# Fitting a nanobody to a fungal EthD domain

A tryptophan on a β-strand is the landmark of this site on an EthD domain-containing protein from Eurotiomycetes. The site also takes in aliphatic strand residues, a helical stretch and a glycine-rich loop.

Target sequence: MASHARQPYIRIQWFLKRKEGMSPEHFHAYWAKEHADFALSLPGFKQIAKRYTQYQEKAKVLGLPLIVGSDGQPFDGTAEMLVESVEEYVKHMSQDEIVQAIIKDAANFMGEGAHVMVGYETLQLGEPVPGLPKDNHFRL

Starting nanobody: QLQLVESGGGLVQAGGSLRLSCTASGSVWIQGWFRQGPGKEREFVAYINVDTGSTYYADSVKGRFTISRDNAKNTLYLQMNSLKSEDTAVYYCAAVRSVFTWPWVWGKGTRVTVSS

The predicted pose of the binder on its target:
């Protein structure tokens, strides 16, 4: 397995805060089901998003801190999406119907202060993600 | 933290005009206006996509309201013409920071009262 291999896809990583006044239980339930169903129902979404996962585990499983925000406020969850083209993601997500639908759905469960990282992965150990283009062994 | 500061609200007679302004403290992808009338839920009015210049309006304001933006001043405007009593509301500036984030960030609001 080659180390330092830049993967030929882009990771979008969200760090989310729940809507003000919403219980953690309600946030996670909506996010895991209603929001996920909504996202998967968007025209073209499944063709652009090659992998979409949500981290739902609660911190008390091991007594460890779950997530801490950069301003000292914890995030309530993190989600990952792998896409082959940022340009196609931006073009798709900028369509009028999609914009209005996503903003309306987000208002049901998301609070202010979400953080987002967008970038490439460098594979240091393990196998490439199944079902995605394999790396070309390019080293950075 | 992105801050949105509204101005331009006031008292105006039915049929009159008023112009609202909203200055953003940083970069935004979408900036728009919502309003909340007495005893009502907050409702969408209009937004502009800063990257494309595309504009979108609620049916209730089409043809009467015009949204625009001065990108050099990072300021959003709402020109409200042919005002009706049902336009009476607190008008909130709102913005979405990027195509990757979707929760609206809200201003404090500016009150518009349309008298007959």
């Amino acid at each position: 397995m080659a180390s330092h291999a830049r993967q030929p896809y882009i990771r979008i990583q969200w760090f989310l805060k729940r809507k003000e006044g919403m219980s953690p239980e309600h946030f996670h339930a909506y996010w895991a089901k209603e929001h996920a169903d909504f996202a998967l129902s968007l025209p073209g979404f499944k063709q652009i998003a090659k992998r979409y996962t949500q981290y739902q585990e609660k911190a008390k499983v091991l007594g460890l801190p779950l997530i801490v925000g950069s301003d000292g406020q914890p995030f309530d969850g993190t989600a990952e999406m792998l896409v082959e083209s940022v340009e196609e993601y931006v073009k798709h997500m900028s369509q009028d119907e999609i914009v209005q639908a996503i903003i309306k759905d987000a208002a049901n469960f998301m609070g202010e202060g979400a953080h987002v990282m967008v970038g490439y992965e460098t594979l240091q150990l393990g196998e490439p993600v199944p079902g995605l283009p394999k790396d070309n062994h390019f080293r950075l | 933290q992105l801050q949105l500061v509204e101005s331009g609200g006031g008292l105006v007679q039915a049929g009159g005009s008023l112009r609202l302004s909203c200055t953003a403290s940083g970069s935004v992808w979408i900036q728009g206006w919502f309003r909340q009338g007495p005893g009502k839920e907050r409702e969408f009015v209009a937004y502009i996509n800063v990257d494309t210049g595309s504009t979108y309006y609620a049916d209730s304001v089409k043809g009467r309201f015009t949204i625009s933006r001065d990108n050099a001043k990072n300021t959003l405007y709402l020109q409200m013409n042919s005002l009706k009593s049902e336009d009476t509301a607190v008008y909130y500036c709102a913005a979405v920071r990027s195509v990757f984030t979707w929760p609206w960030v809200w201003g404090k609001g500016t009150r518009v009262t349309v008298s007959s």

All structures and binding changes here are computed, not measured. Residues are numbered sequentially along each chain, not by an antibody scheme.

At the start, the binder's CDR3 loop supplies much of the interface. Its F100 lies against target I12, Y89, V116 and V118, and its W102 against target W14, M93 and I102. Binder W29, Y47 and Y56 meet the helical stretch.

## The strands and the glycine-rich loop

The first mutant, N49I/T101Q, leaves predicted affinity about the same. Binder N49 has no steady partner, and isoleucine only grazes target D96 and V99. Glutamine at binder position 101 rests on target V116, which the shorter threonine hardly reaches. Neither substitution is kept.

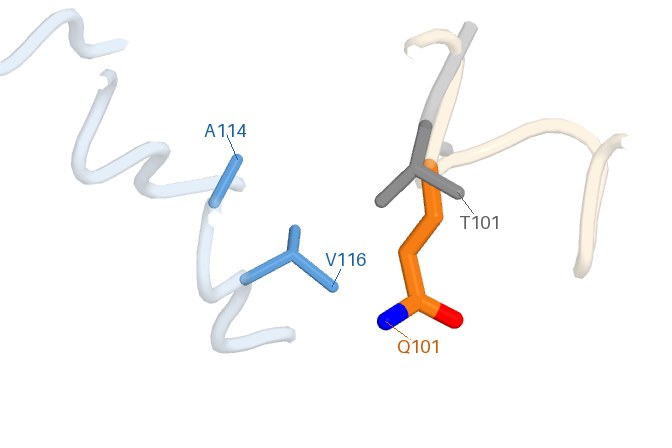
T101Q beside target A114 and V116, with the old side chain gray, the new one orange and target residues blue. Each close-up shows one of several predicted models, with close polar atoms joined by dashes; the text follows the consensus of the predictions, so the two can differ.

P103A/V105Y is predicted to bind better than the start. Alanine keeps proline's contact with target M110 but gives up G111, while tyrosine lies against target E112, which valine only brushes. Elsewhere, binder Y47 reaches target I103, binder F100 reaches target V90, and the backbone of binder V99 hydrogen-bonds to target Y89. Removing a rigid proline may let CDR3 settle differently, although the two effects cannot be separated. Both substitutions are carried forward.

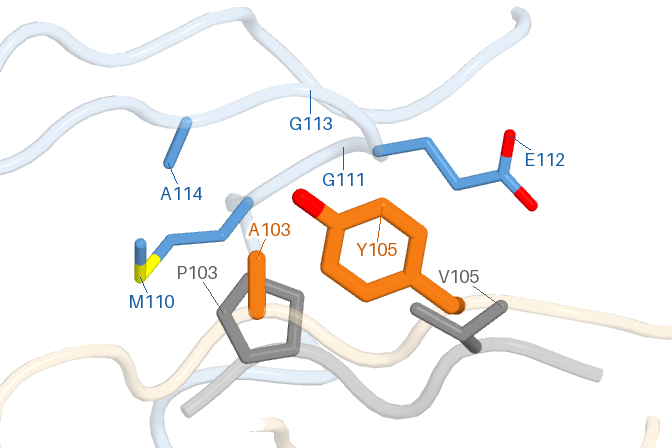
P103A/V105Y along the target loop from M110 to A114.

With V96I/T101Q added, predicted affinity rises again. Binder V96 has no lasting contact, but the slightly longer isoleucine reaches target I103, as binder F44 now does. Glutamine retains threonine's contact with target V116 and adds a hydrogen bond to the target's A114 backbone. Binder Y56 also bonds to target K104. These gains plausibly outweigh the packing lost between binder W102 and target I103, and between binder A103 and target M110. This mutant becomes the best design so far.

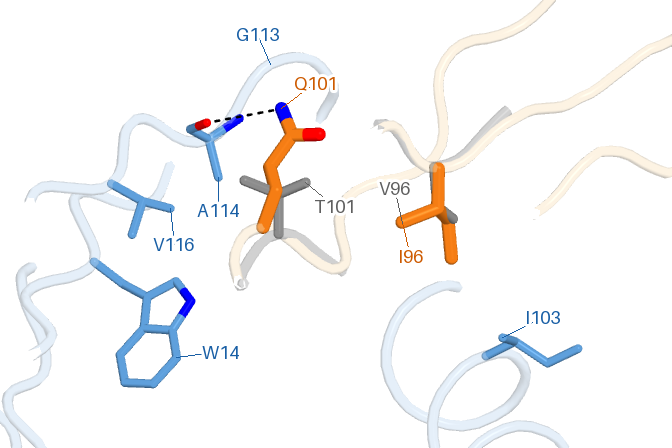
V96I/T101Q with target W14, I103, A114 and V116.

F100V/W102M is predicted to weaken binding greatly. In the best design so far, binder F100 sits among target I12, V86, Y89, V90 and V118. Valine keeps only the backbone hydrogen bond to target W14. Methionine preserves binder W102's contacts with target M93 and I102, but loses target V99 and the hydrogen bond to Y89. An underfilled hydrophobic surface is the likely cost, and the mutant is dropped.

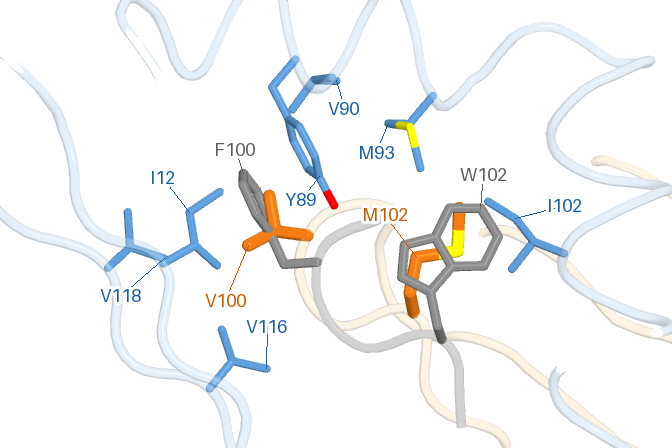
F100V/W102M among target I12, Y89, V90, M93, I102 and V118.

## The helical face

Predicted affinity is far lower for I30V/N49I than for the best design so far. Shortening binder I30 nearly removes its contact with target V99, which the new I49 now touches. That exchange looks even, but binder F44 also leaves target I103, and binder Y56 loses its bond to target K104. The binder may have shifted along the helix.

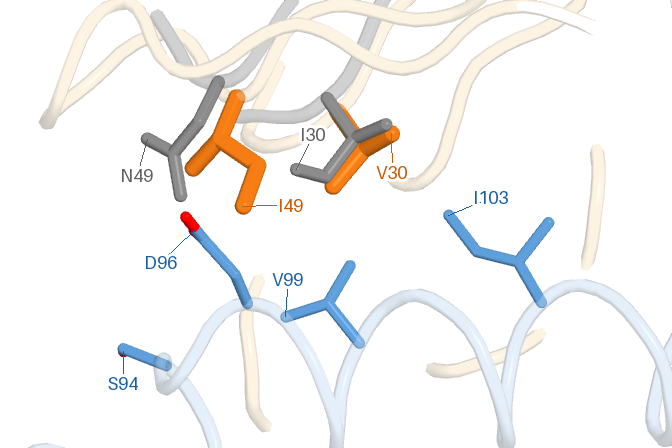
I30V/N49I facing target S94, D96, V99 and I103.

I30V/V99P is also predicted to bind much worse. Binder V30 only skims target V99 and I103. Proline at binder position 99 keeps the backbone bond to target Y89 and the contact with V90, but loses M93, which binder W29 picks up. Binder F44 and Y56 again release target I103 and K104, suggesting that small local changes spread across this face.

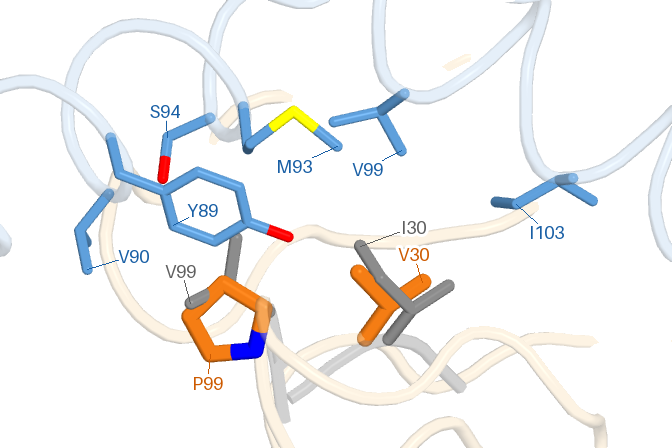
I30V/V99P near target Y89, V90, M93, V99 and I103.

For N49I/V99P, predicted affinity falls steeply. Isoleucine makes only glancing contact with target S94, D96 and V99, and proline again gives up target M93. The same binder F44 and Y56 contacts disappear, along with binder W104's hydrogen bond to the target's I103 backbone. Since every pairing of I30V, N49I and V99P fares badly, no single one explains all the losses.

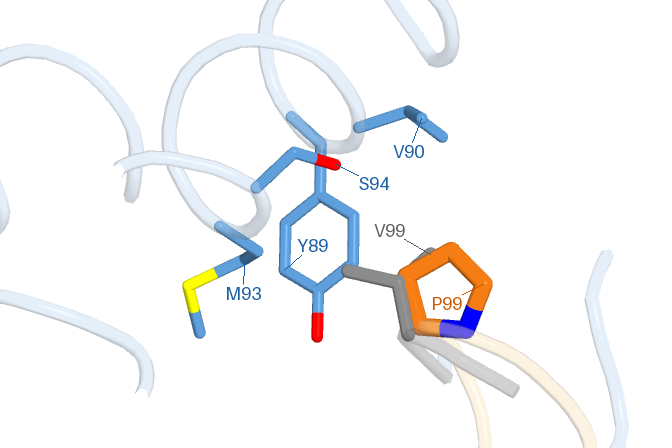
V99P beside target Y89, V90, M93 and S94.

## Opposite the target loop

N49I/A103D is predicted to be strongly deleterious. Binder A103 lies lightly against the target loop, whereas aspartate presses on E112 and hydrogen-bonds to the G113 backbone. That puts like charges close together, which may offset the new bond. Binder I49 again finds little to hold, while binder F44, Y56 and F100 lose target I103, K104 and V86, respectively.

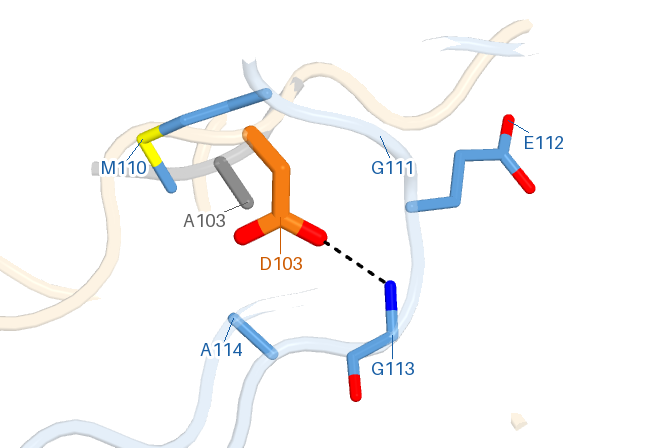
A103D with the target loop, including E112 and G113.

Combining V99P/A103D likewise gives a much lower predicted affinity. Aspartate now bonds to the backbones of target G113 and A114 and sits against E112 and A114. However, proline loses target M93, binder Y56 loses target K104, and binder W106 stops packing against target E112. New hydrogen bonds may not repay the cost of stripping water from a carboxylate beside another acid.

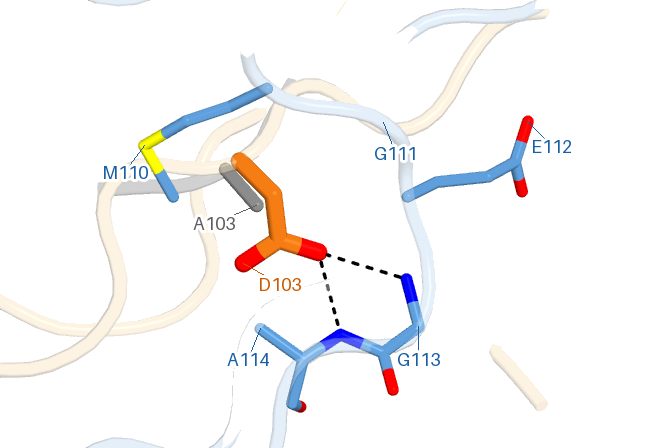
A103D beside target E112, G113 and A114.

## The hydrophobic pocket and its surroundings

F100L/Y105V is predicted to bind worse than the best design so far. Leucine keeps the backbone bond to target W14, but of phenylalanine's packing partners it retains only Y89. Binder V99 also loses its backbone bond to target Y89. Both side chains at binder position 105 touch the target only faintly here, so poorer filling of the pocket is the more visible explanation.

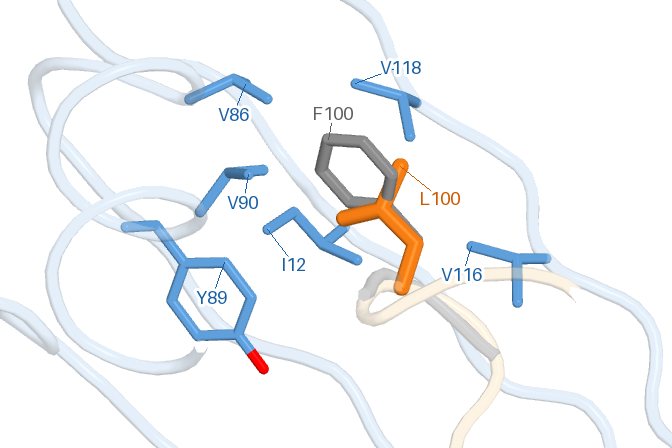
F100L among target I12, V86, Y89, V90, V116 and V118.

With I30V/Y105V, predicted affinity falls sharply. Binder V105 actually lies more firmly against target E112 than tyrosine does, but binder V30 loosens its hold on target V99. Binder F44 loses target I103, and binder W104 loses target A107. The contacts point toward the helical face, though they do not isolate either substitution.

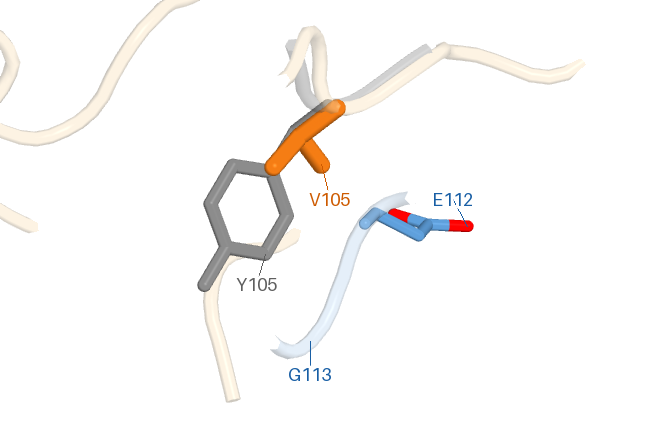
Y105V next to target E112 and G113.

I96S/F100M is predicted to weaken binding. Small, polar serine gives up isoleucine's contact with target I103, and binder F44 loses that partner too. Methionine reaches target I12 and Y89 and keeps the backbone bond to W14, but misses V86, V90 and V118. A flexible chain seems to cover this pocket less well than a broad ring.

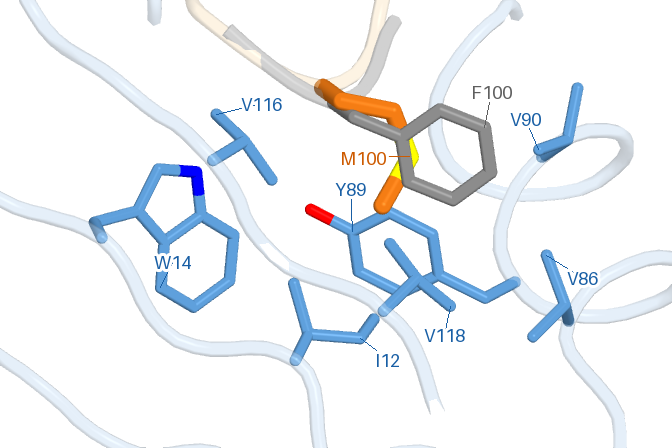
F100M with target I12, W14, V86, Y89, V90 and V118.

## Between the helices and the loop

Predicted affinity is lower for W102Y/A103Q as well. Tyrosine still meets target V99 and I102, but trades tryptophan's bond to Y89 and packing against M93 for a bond to the M93 backbone. Glutamine reaches further than alanine, touching target E112 and bonding to the A114 backbone. Meanwhile binder I30 and F44 slip off the helix and binder V99 loses its bond to target Y89, which may outweigh the polar gains.

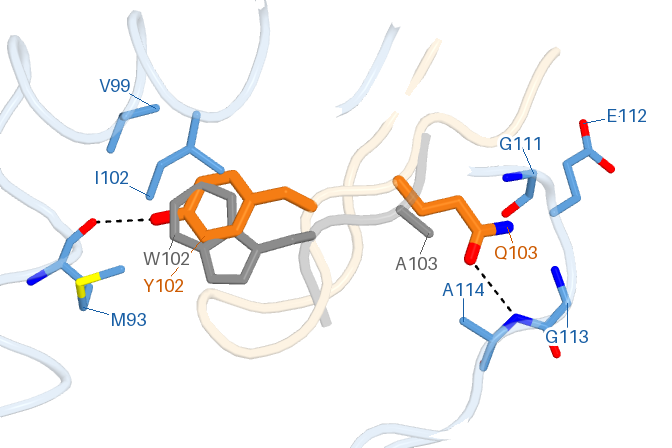
W102Y/A103Q with target M93, V99, I102, E112 and A114.

N49L/A103P is predicted to bind far worse. The restored proline fits against target M110, G111 and A114 more closely than alanine, while leucine scarcely reaches target S94. Binder I30, F44 and Y56 lose target V99, I103 and K104, respectively. Closer contact with the loop apparently does not make up for a looser hold on the helix.

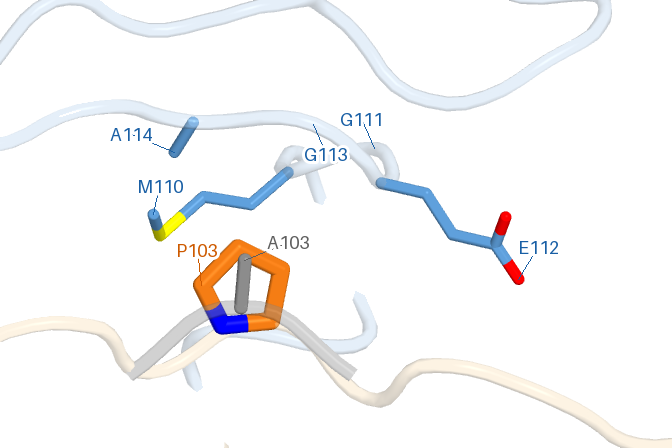
A103P against target M110, G111 and A114.

W102D/W104L is predicted to be roughly neutral. Aspartate abandons binder W102's helical partners for target V116. Leucine loses binder W104's hold on target I103 but keeps A107, adds A106 and M110, and forms a backbone-to-backbone hydrogen bond with G111. Binder F34 now meets target I103, binder F44 meets target K104, and binder Q101 bonds to the target's M93 backbone. This rearrangement may compensate for removing both tryptophans, but the best design so far is unchanged.

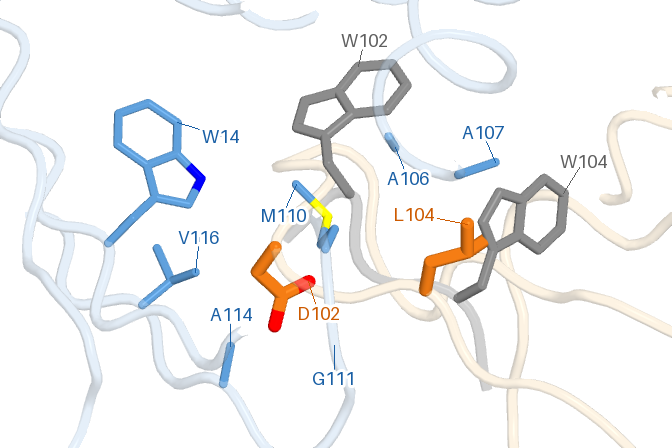
W102D/W104L with target A106, A107, M110, G111 and V116.

For Y56S/Q101V, predicted affinity falls. Serine hydrogen-bonds to target Q100, where tyrosine packs against Q100 and bonds to K104. Valine touches target A114 and V116, but its side chain cannot replace glutamine's bond to the A114 backbone. Binder V99's bond to target Y89 and binder W106's packing against target E112 also go. Both shorter side chains probably lack useful polar reach.

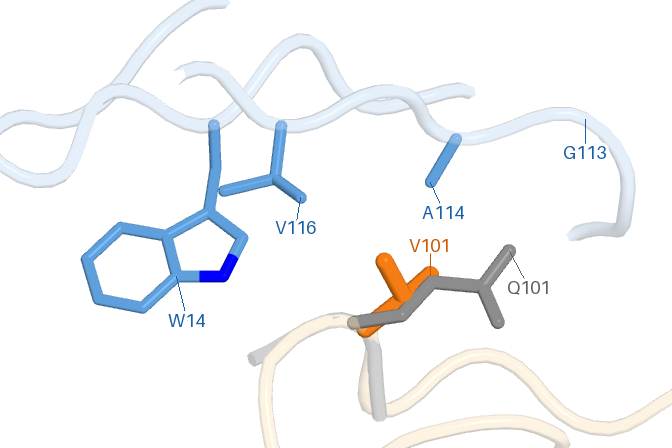
Q101V beside target W14, G113, A114 and V116.

## The whole interface

The best design overall is V96I/T101Q/P103A/V105Y. It is predicted to bind far better than the start, with moderate confidence in the modelled interface.

Final sequence: QLQLVESGGGLVQAGGSLRLSCTASGSVWIQGWFRQGPGKEREFVAYINVDTGSTYYADSVKGRFTISRDNAKNTLYLQMNSLKSEDTAVYYCAAIRSVFQWAWYWGKGTRVTVSS

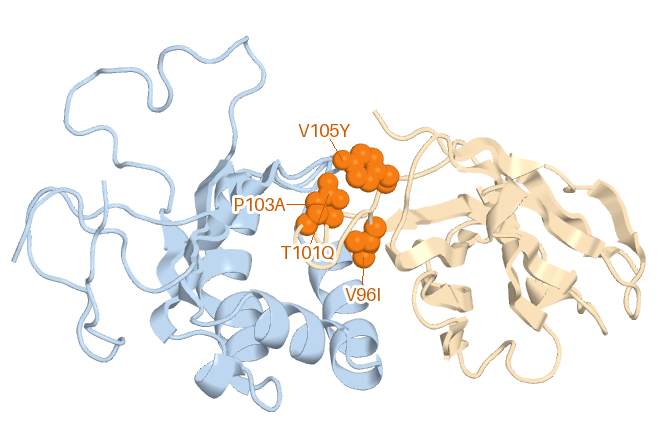
The final complex, with the target pale blue, the binder pale orange and side chains that differ from the start as orange spheres.

Because substitutions come in pairs, preferences at single positions remain inferences. The predictions favor an aromatic anchor, binder F100, in the pocket between the target's strands and helices, with its backbone bonded to target W14. Beside it, they favor valine at binder position 99 and a long hydrogen-bonding side chain, Q101, reaching the target's A114 backbone. Binder W102 and W104 cover the helical stretch, though a rearranged aspartate and leucine pair does about as well.

Along the helix, the predictions favor isoleucines at binder positions 30 and 96, joining binder F44 and Y47 over target V99 and I103, with binder Y56 bonded to target K104. Near the target loop they favor a small A103 together with Y105 on the binder, although the contacts do not clearly explain the tyrosine's role.

On the binder, the predictions argue against nonaromatic replacements for F100, shorter side chains at 30, 56 or 96, proline at 99, larger or acidic residues at 103, and hydrophobic replacements for N49. They also argue against gaining contact with the target loop at the expense of the helical face.